A glutamate on a helix of Protein RKD1-like, a target from Pentapetalae, lay against the CDR2 loop of the starting nanobody. The structures and binding outcomes described here were all predicted by computer, and none was measured.

Target: MGYINCGMQRERTRNLTLKEIENYFHLPIEKAAKKMEFSATVVKKICRKYGLSRWPHRKIQSMEKKISNWVESLSSNDPKERARAKKEIENLQREIAKFGEGSSKLGDD

Starting nanobody: QVQLQESGGGLVQAGGSLRLSCAASGSTFSGNPVTWYRQAPGKQREWVATMTRFGRISYASSVEGRFTLSRDNAKNTVYLQMNSLKPEDTAVYYCNLLQGLNEYWGQGTQVTVSS

Predicted complex (target, then binder):
Amino acid sequence: MGYINCGMQRERTRNLTLKEIENYFHLPIEKAAKKMEFSATVVKKICRKYGLSRWPHRKIQSMEKKISNWVESLSSNDPKERARAKKEIENLQREIAKFGEGSSKLGDD
Amino acid sequence: QVQLQESGGGLVQAGGSLRLSCAASGSTFSGNPVTWYRQAPGKQREWVATMTRFGRISYASSVEGRFTLSRDNAKNTVYLQMNSLKPEDTAVYYCNLLQGLNEYWGQGTQVTVSS
């Protein structure tokens, strides 16, 4: 094994990217880090580098619930309601994707 | 070009089971909401079940407890396991993928439940 070094990511052959991390934003950070085979400290450091100061688990869960609710409206008889549902779903998906952009105005509200 | 293909429909007696599949090409289910709808002759299309990007699943009350939605990302396929089928479940079942504002539909698969 040789040696252990705090923050030793050099032994991995890949860079952990925010795009990879975002696939796990729906999990608590300790669980997400375990699945990615990194420490939570490394994951947090990468997130802070890209401007994400808070792990977004609960916010993403809330937005995913809203998407599920709007999907029911895609079968509405009213074309205006269907169109509104599509726009709301797209906006929520876009909000979720902002966690991967590295520059964020996302609050806790 | 996104294409969806449903399969697994058929004729089944009440109380029976079927498993529907929807295979995608040109896009992936893992990044987008996927929804099953159904439509009986002369009736409005009815929402059945939805899975969102991170696997949150919702069911219509008429099917909850009897139907199970799942996804196999390696095969880029979603499944609708339908148990305890009733004659009122008779319909054409459609798979829908919503990618941005674009909806993609399969051609549908017929499910017929006889009494």
């Amino acid at each position: 094994m040789g040696y252990i070094n705090c923050g030793m990511q050099r032994e991995r052959t890949r860079n952990l990217t925010l795009k990879e991390i975002e696939n796990y934003f729906h999990l608590p950070i300790e669980k997400a880090a375990k699945k990615m085979e990194f420490s939570a400290t490394v994951v947090k450091k990468i997130c802070r580098k890209y401007g994400l100061s808070r792990w977004p688990h609960r916010k993403i869960q809330s937005m995913e619930k809203k998407i599920s609710n709007w999907v029911e409206s895609l079968s509405s008889n009213d074309p205006k309601e269907r169109a509104r549902a599509k726009k709301e779903i797209e906006n929520l998906q876009r909000e979720i994707a902002k966690f991967g952009e590295g520059s964020s105005k996302l609050g806790d509200d | 070009q996104v294409q969806l293909q449903e399969s697994g429909g058929g004729l089944v007696q009440a109380g029976g089971s079927l498993r529907l599949s929807c295979a995608a090409s040109g896009s992936t289910f893992s990044g987008n909401p996927v929804t099953w709808y159904r439509q009986a002759p002369g009736k409005q299309r009815e929402w059945v079940a939805t899975m969102t990007r991170f696997g949150r699943i919702s069911y219509a009350s008429s099917v909850e407890g009897r139907f199970t939605l799942s996804r196999d990302n390696a095969k880029n396929t979603v499944y609708l396991q339908m148990n305890s089928l009733k004659p009122e479940d008779t319909a054409v079942y459609y798979c829908n993928l919503l990618q941005g504002l674009n909806e993609y539909w399969g051609q549908g698969t017929q499910v017929t439940v006889s009494s």

Numbering runs sequentially along each chain and follows no antibody scheme. Changed residues belong to the nanobody, and their contact partners to the target. The glutamate was Glu64, and the site was mostly helical, with CDR3 lying near target Lys86 and Glu90. Each variant was built on and compared with the template, the best design up to that point.

The first variant combined Thr52→Pro and Arg56→Tyr in CDR2. Thr52 had hydrogen-bonded to Glu64 and touched Ile67, while Arg56 had rested against Glu64 and Lys65. The result was a predicted loss, with no reliable binding pose. Proline lacks threonine's hydroxyl and constrains the backbone, a plausible cost, although the two changes were not separated.

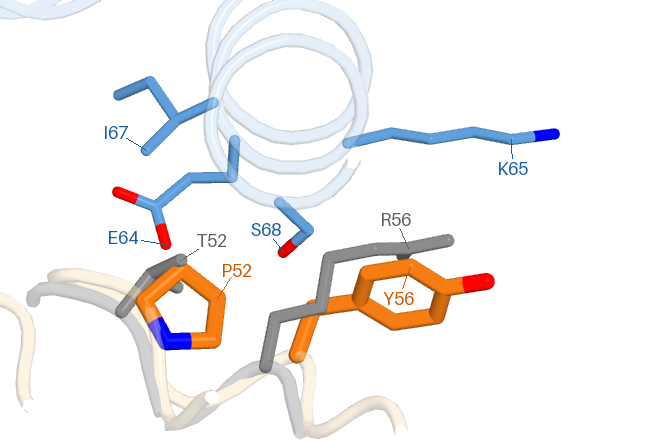
Thr52→Pro and Arg56→Tyr near target Glu64, Lys65, Ile67 and Ser68, with old side chains in gray, new ones in orange and target residues in blue. Only one of the repeated predictions is pictured each time, with dashes for its possible hydrogen bonds; some don't hold up in repeat predictions, and the text doesn't count them.

Thr50→Gln in CDR2 and Leu98→Tyr in CDR3 replaced residues that had contacted Val71 and Ile89, respectively. This variant was inferior by the score and could not be placed with confidence. Larger, polar side chains may have fitted poorly against these aliphatic partners.

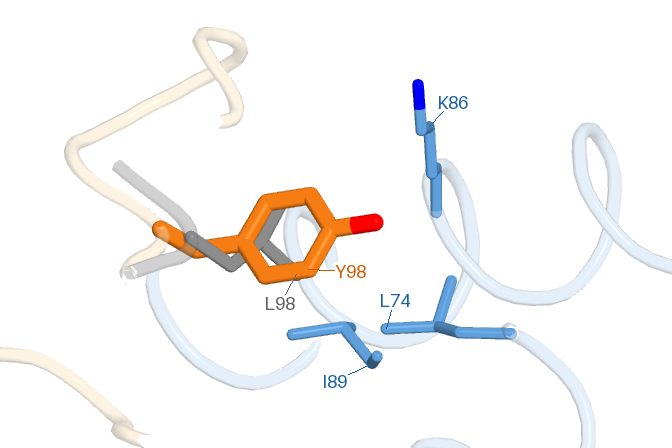
Leu98→Tyr beside target Leu74, Lys86 and Ile89.

Phe54→Ile was paired with Leu98→Gly. The CDR2 phenylalanine had nestled among His26, Ile60, Glu64 and Ile96, and the leucine against Ile89. A predicted loss followed, and the pose was uncertain. Both changes removed nonpolar surface, so either could have been responsible.

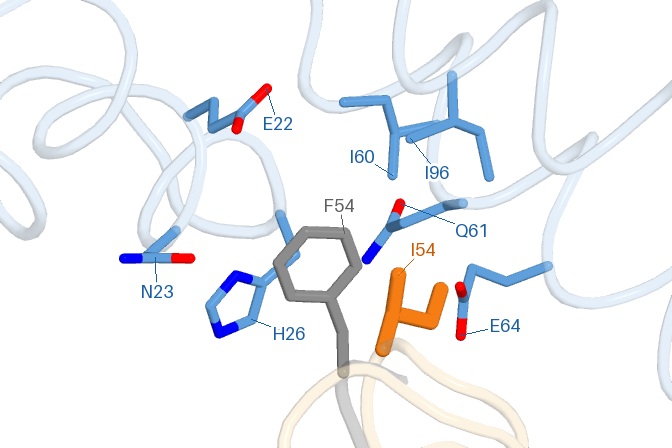
Phe54→Ile among target His26, Ile60, Glu64 and Ile96.

Phe54→Leu altered the same ring, alongside Gly55→Ser at a CDR2 position with no stable target contact. The pair was inferior by the score and yielded no dependable pose. Leucine may have been a poor substitute for a flat aromatic ring, though an effect of the serine could not be excluded.

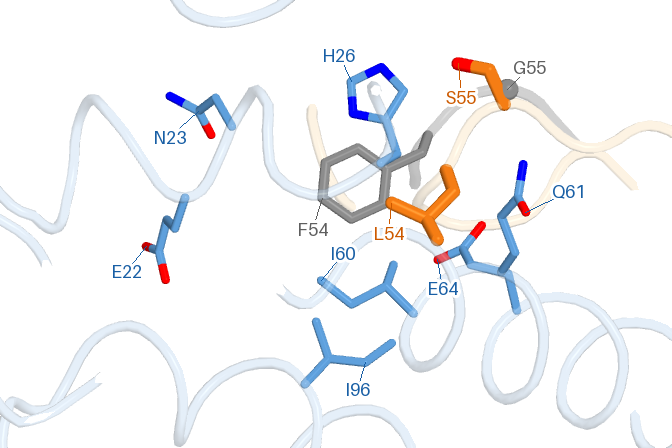
Phe54→Leu and Gly55→Ser near target His26, Ile60, Glu64 and Ile96.

Gly55→Arg changed that non-contacting glycine alone. It produced a predicted gain and became the template. The arginine made no lasting contact either, so the contacts did not explain the result.

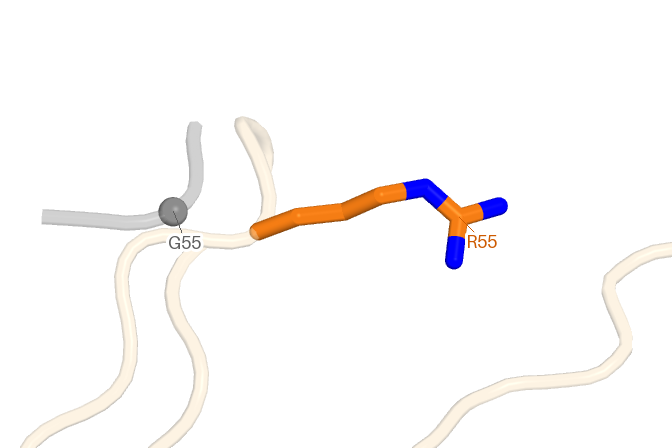
Gly55→Arg, with no target residue close enough to be drawn.

Thr52→Tyr and Arg53→Asp were introduced together in CDR2. Thr52 had bonded to Glu64 and touched Ile67, and Arg53 had formed a salt bridge with Glu22. The variant was inferior by the score. It adopted a different pose, with Tyr52 against Lys86, Ile89 and Glu90, and Asp53 close to the like-charged Glu90. Added bulk and a reversed charge may both have disfavored the earlier arrangement.

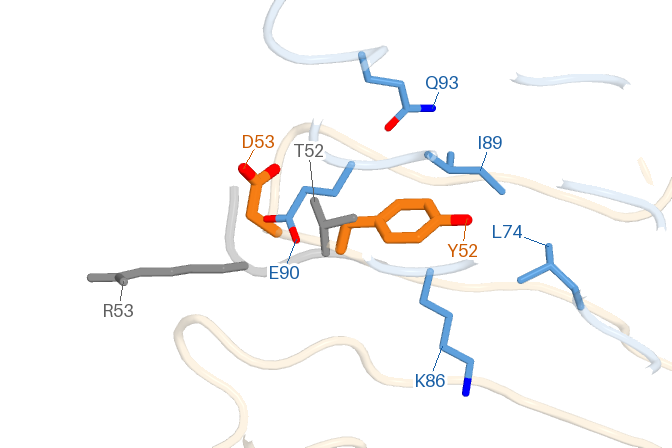
Thr52→Tyr and Arg53→Asp near target Lys86, Ile89, Glu90 and Gln93.

Arg53→Tyr replaced the partner of Glu22, while Ser58→Ile replaced a CDR2 serine that had only grazed Ser68 and Val71. The predicted loss was large, and no trustworthy pose emerged. The salt bridge was forfeited, and both positions had to accommodate bulky groups.

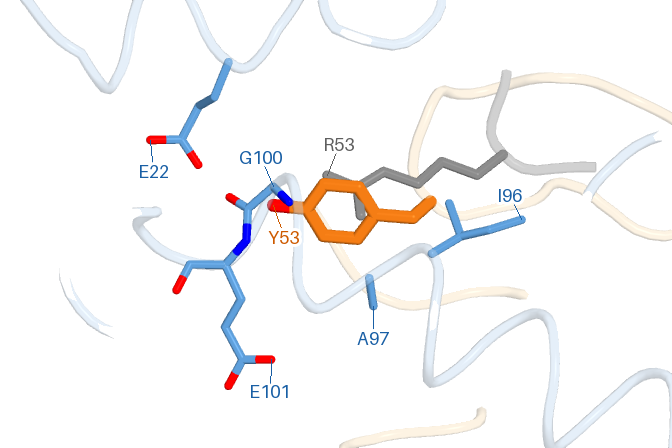
Arg53→Tyr near target Glu22, Ile96 and Ala97.

Arg53→Tyr was then combined with Ser58→Arg, altering the same contacts. This variant was far inferior by the score, with an unresolved pose. Similar outcomes with such different residues at position 58 cast suspicion on the shared tyrosine.

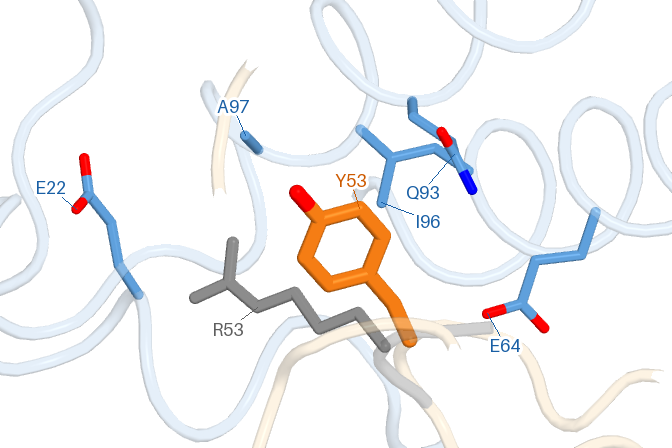
Arg53→Tyr near target Glu22, Glu64, Gln93 and Ile96.

Arg53→Trp was accompanied by Leu101→Tyr in CDR3, where the old residues had met Glu22 and Glu90, respectively. A large predicted loss resulted, without a credible pose. A rigid indole may have been hard to fit at position 53, but the effect of Tyr101 remained unknown.

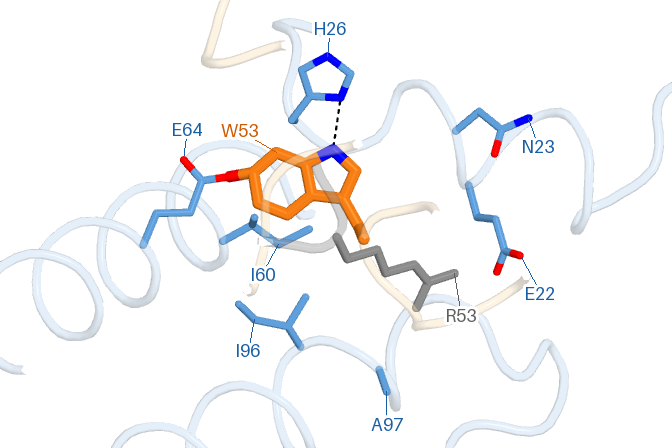
Arg53→Trp near target Glu22, His26, Glu64 and Ile96.

Arg53→Ile and Leu98→Trp replaced the arginine paired with Glu22 and a leucine that by then only brushed Ile89. By the score, the combination was far inferior to the template. No pose was well supported, leaving unclear whether the branched isoleucine or the large tryptophan mattered more.

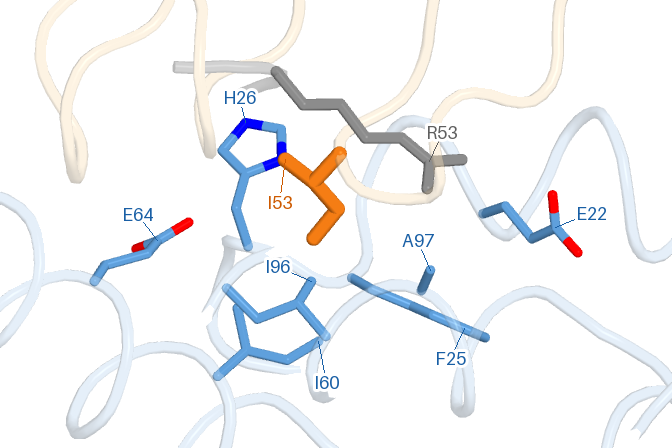
Arg53→Ile near target Glu22, Phe25, His26 and Ile96.

Arg53→Ile was also tested alone, changing only the side chain that had paired with Glu22. It gave a large predicted loss and no reliable pose. The isoleucine was therefore sufficient for a loss of this size, perhaps because it added bulk near the backbone while offering nothing to the glutamate.

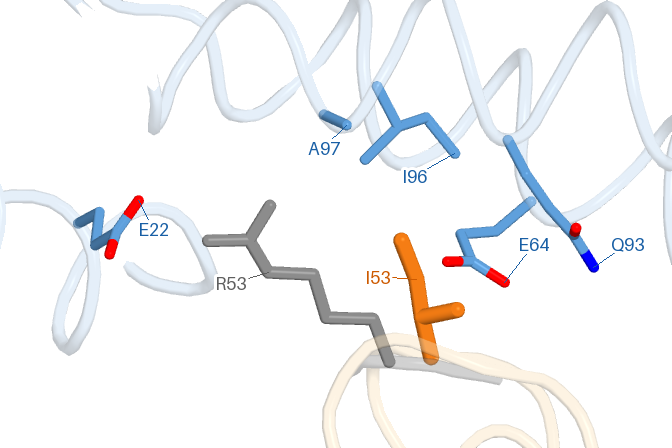
Arg53→Ile near target Glu22, Glu64, Gln93 and Ile96.

Arg53→Gly was joined with Arg56→Tyr, replacing arginines that had contacted Glu22 and Glu64, respectively. This variant was far superior by the score and became the template. Gly53 lightly touched Glu64, while Tyr56 lay along Glu64, Lys65 and Ser68. Elsewhere, nanobody Thr35 gained contact with Val71, Thr52 with Ser68 and Arg55 with His26, whereas Pro33 left Gln93 and Phe54 left Asn23.

The salt bridge to Glu22 was thus dispensable in this setting. Glycine may have let the loop settle against the helix in a way that larger replacements could not, with the tyrosine supplying a broad packing surface. Neither change could be credited alone, but the earlier loss with Tyr56 now seemed more likely to reflect its companion, Pro52.

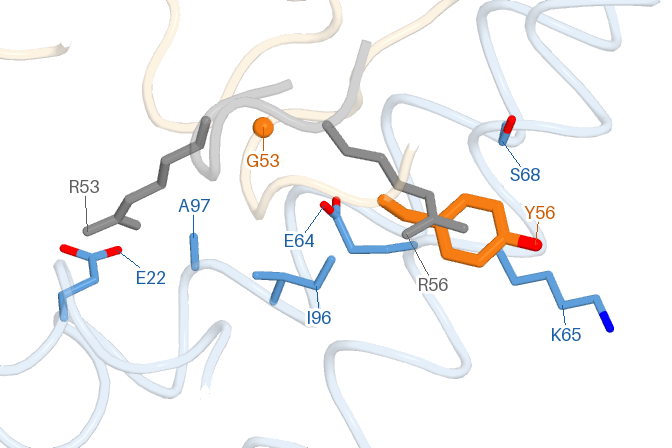
Arg53→Gly and Arg56→Tyr near target Glu22, Glu64, Lys65 and Ser68.

Pro33→Leu in CDR1 was combined with Thr52→Tyr. The proline now rested on Val71, and the threonine bonded to Glu64 while touching Ile67 and Ser68. The outcome was a large predicted loss with an uncertain pose. Every replacement of Thr52 had accompanied a loss, consistent with a preference for a small hydrogen-bonding residue, although none was tested alone.

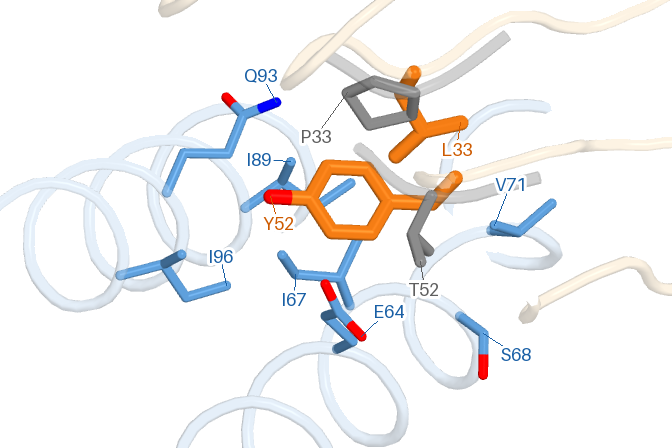
Pro33→Leu and Thr52→Tyr near target Glu64, Ile67, Ser68 and Val71.

Thr50→Asp and Leu101→Thr altered residues lying against Val71 and against Lys86 and Glu90, respectively. The variant was far inferior by the score. Asp50 still touched Val71 and hydrogen-bonded to Ser68, but nanobody Ser58 lost its own bond to Ser68, and Phe54 lost contact with Glu22. Thr101 reached only Lys86. A carboxylate beside nonpolar Val71 and reduced CDR3 packing may each have outweighed the new bond.

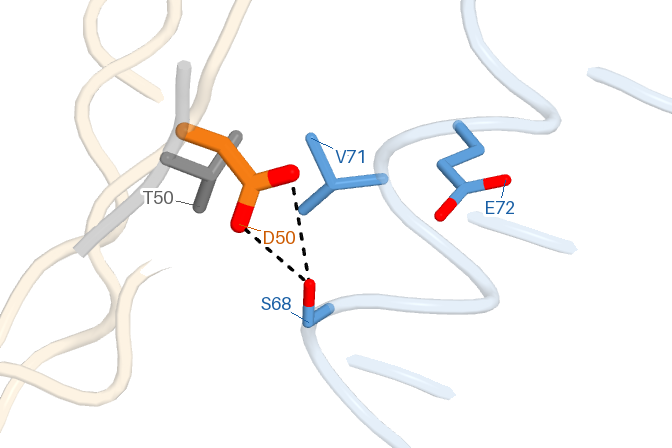
Thr50→Asp beside target Ser68, Val71 and Glu72.

Pro33→Ile changed only the CDR1 residue resting on Val71. The score was essentially unchanged, and the template kept its proline. Ile33 touched Ile67 as well as Val71, suggesting that extra nonpolar contact here was tolerated but brought little benefit.

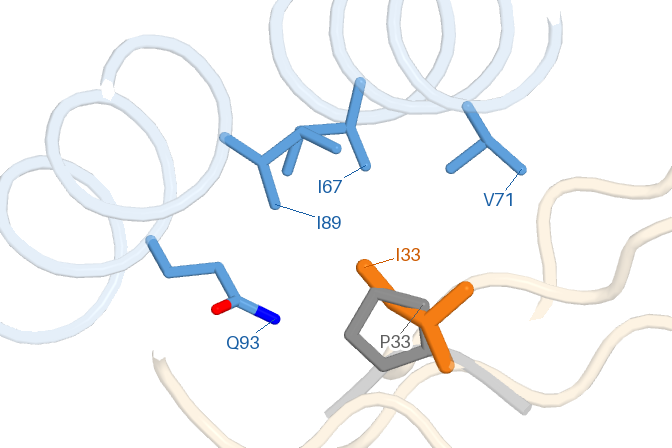
Pro33→Ile beside target Ile67, Val71, Ile89 and Gln93.

Phe54→Tyr was paired with Leu101→Trp. Phe54 had sat among Glu22, Phe25, Ile60, Glu64 and Ile96, with a backbone hydrogen bond to Glu64, and Leu101 had touched Lys86 and Glu90. A predicted gain made this variant the template. Tyr54 kept those contacts and added packing with His26, a hydrogen bond to Glu22 and a backbone hydrogen bond to Gln61. Trp101 spread over Ala83, Lys86 and Lys87, with a hydrogen bond to Glu90 and a backbone one to Lys86. Both rings combine a nonpolar face with a hydrogen-bond donor, which probably suited these mixed surfaces, although their contributions were not separated.

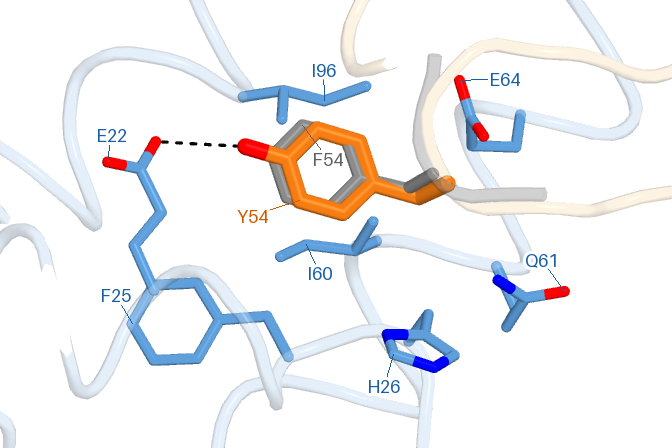
Phe54→Tyr among target Glu22, Phe25, His26, Ile60, Gln61, Glu64 and Ile96.

This design was the best overall, far superior to the start by the score and with a confidently predicted interface. It carried Arg53→Gly, Phe54→Tyr, Gly55→Arg, Arg56→Tyr and Leu101→Trp.

Final nanobody: QVQLQESGGGLVQAGGSLRLSCAASGSTFSGNPVTWYRQAPGKQREWVATMTGYRYISYASSVEGRFTLSRDNAKNTVYLQMNSLKPEDTAVYYCNLLQGWNEYWGQGTQVTVSS

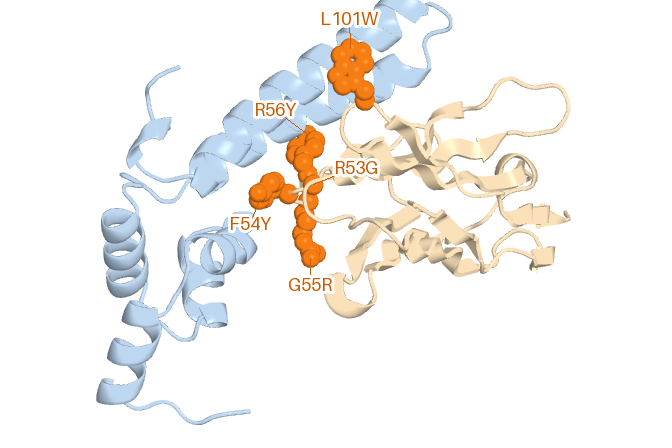
The final complex, with the target in pale blue, the nanobody in pale orange and side chains that differ from the start as orange spheres.

Taken together, the predictions favored a CDR2 fitted closely around target Glu64, with a small hydrogen-bonding threonine at nanobody position 52 and backbone hydrogen bonds involving positions 53 to 55. They favored glycine at 53 together with tyrosine at 56, arginine at 55, and an aromatic ring at 54, where tyrosine could both pack against target Phe25, Ile60 and Ile96 and bond to Glu22. Further along the helix, compact Pro33, Thr35 and Thr50 covered target Val71, Ser58 bonded to Ser68, and framework Trp47 met Glu72. In CDR3, the favored design placed Leu98 against target Ile89, a large aromatic donor at 101 beside Lys86 and Glu90, and acidic Glu103 in a salt bridge with Lys86.

The predictions argued most clearly against isoleucine at 53, and probably against aromatic residues there too. On the weaker evidence of paired changes, they also disfavored aspartate at 53, proline or tyrosine at 52, aliphatic residues at 54, glutamine or aspartate at 50, and shrinking the side chains at 98 or 101.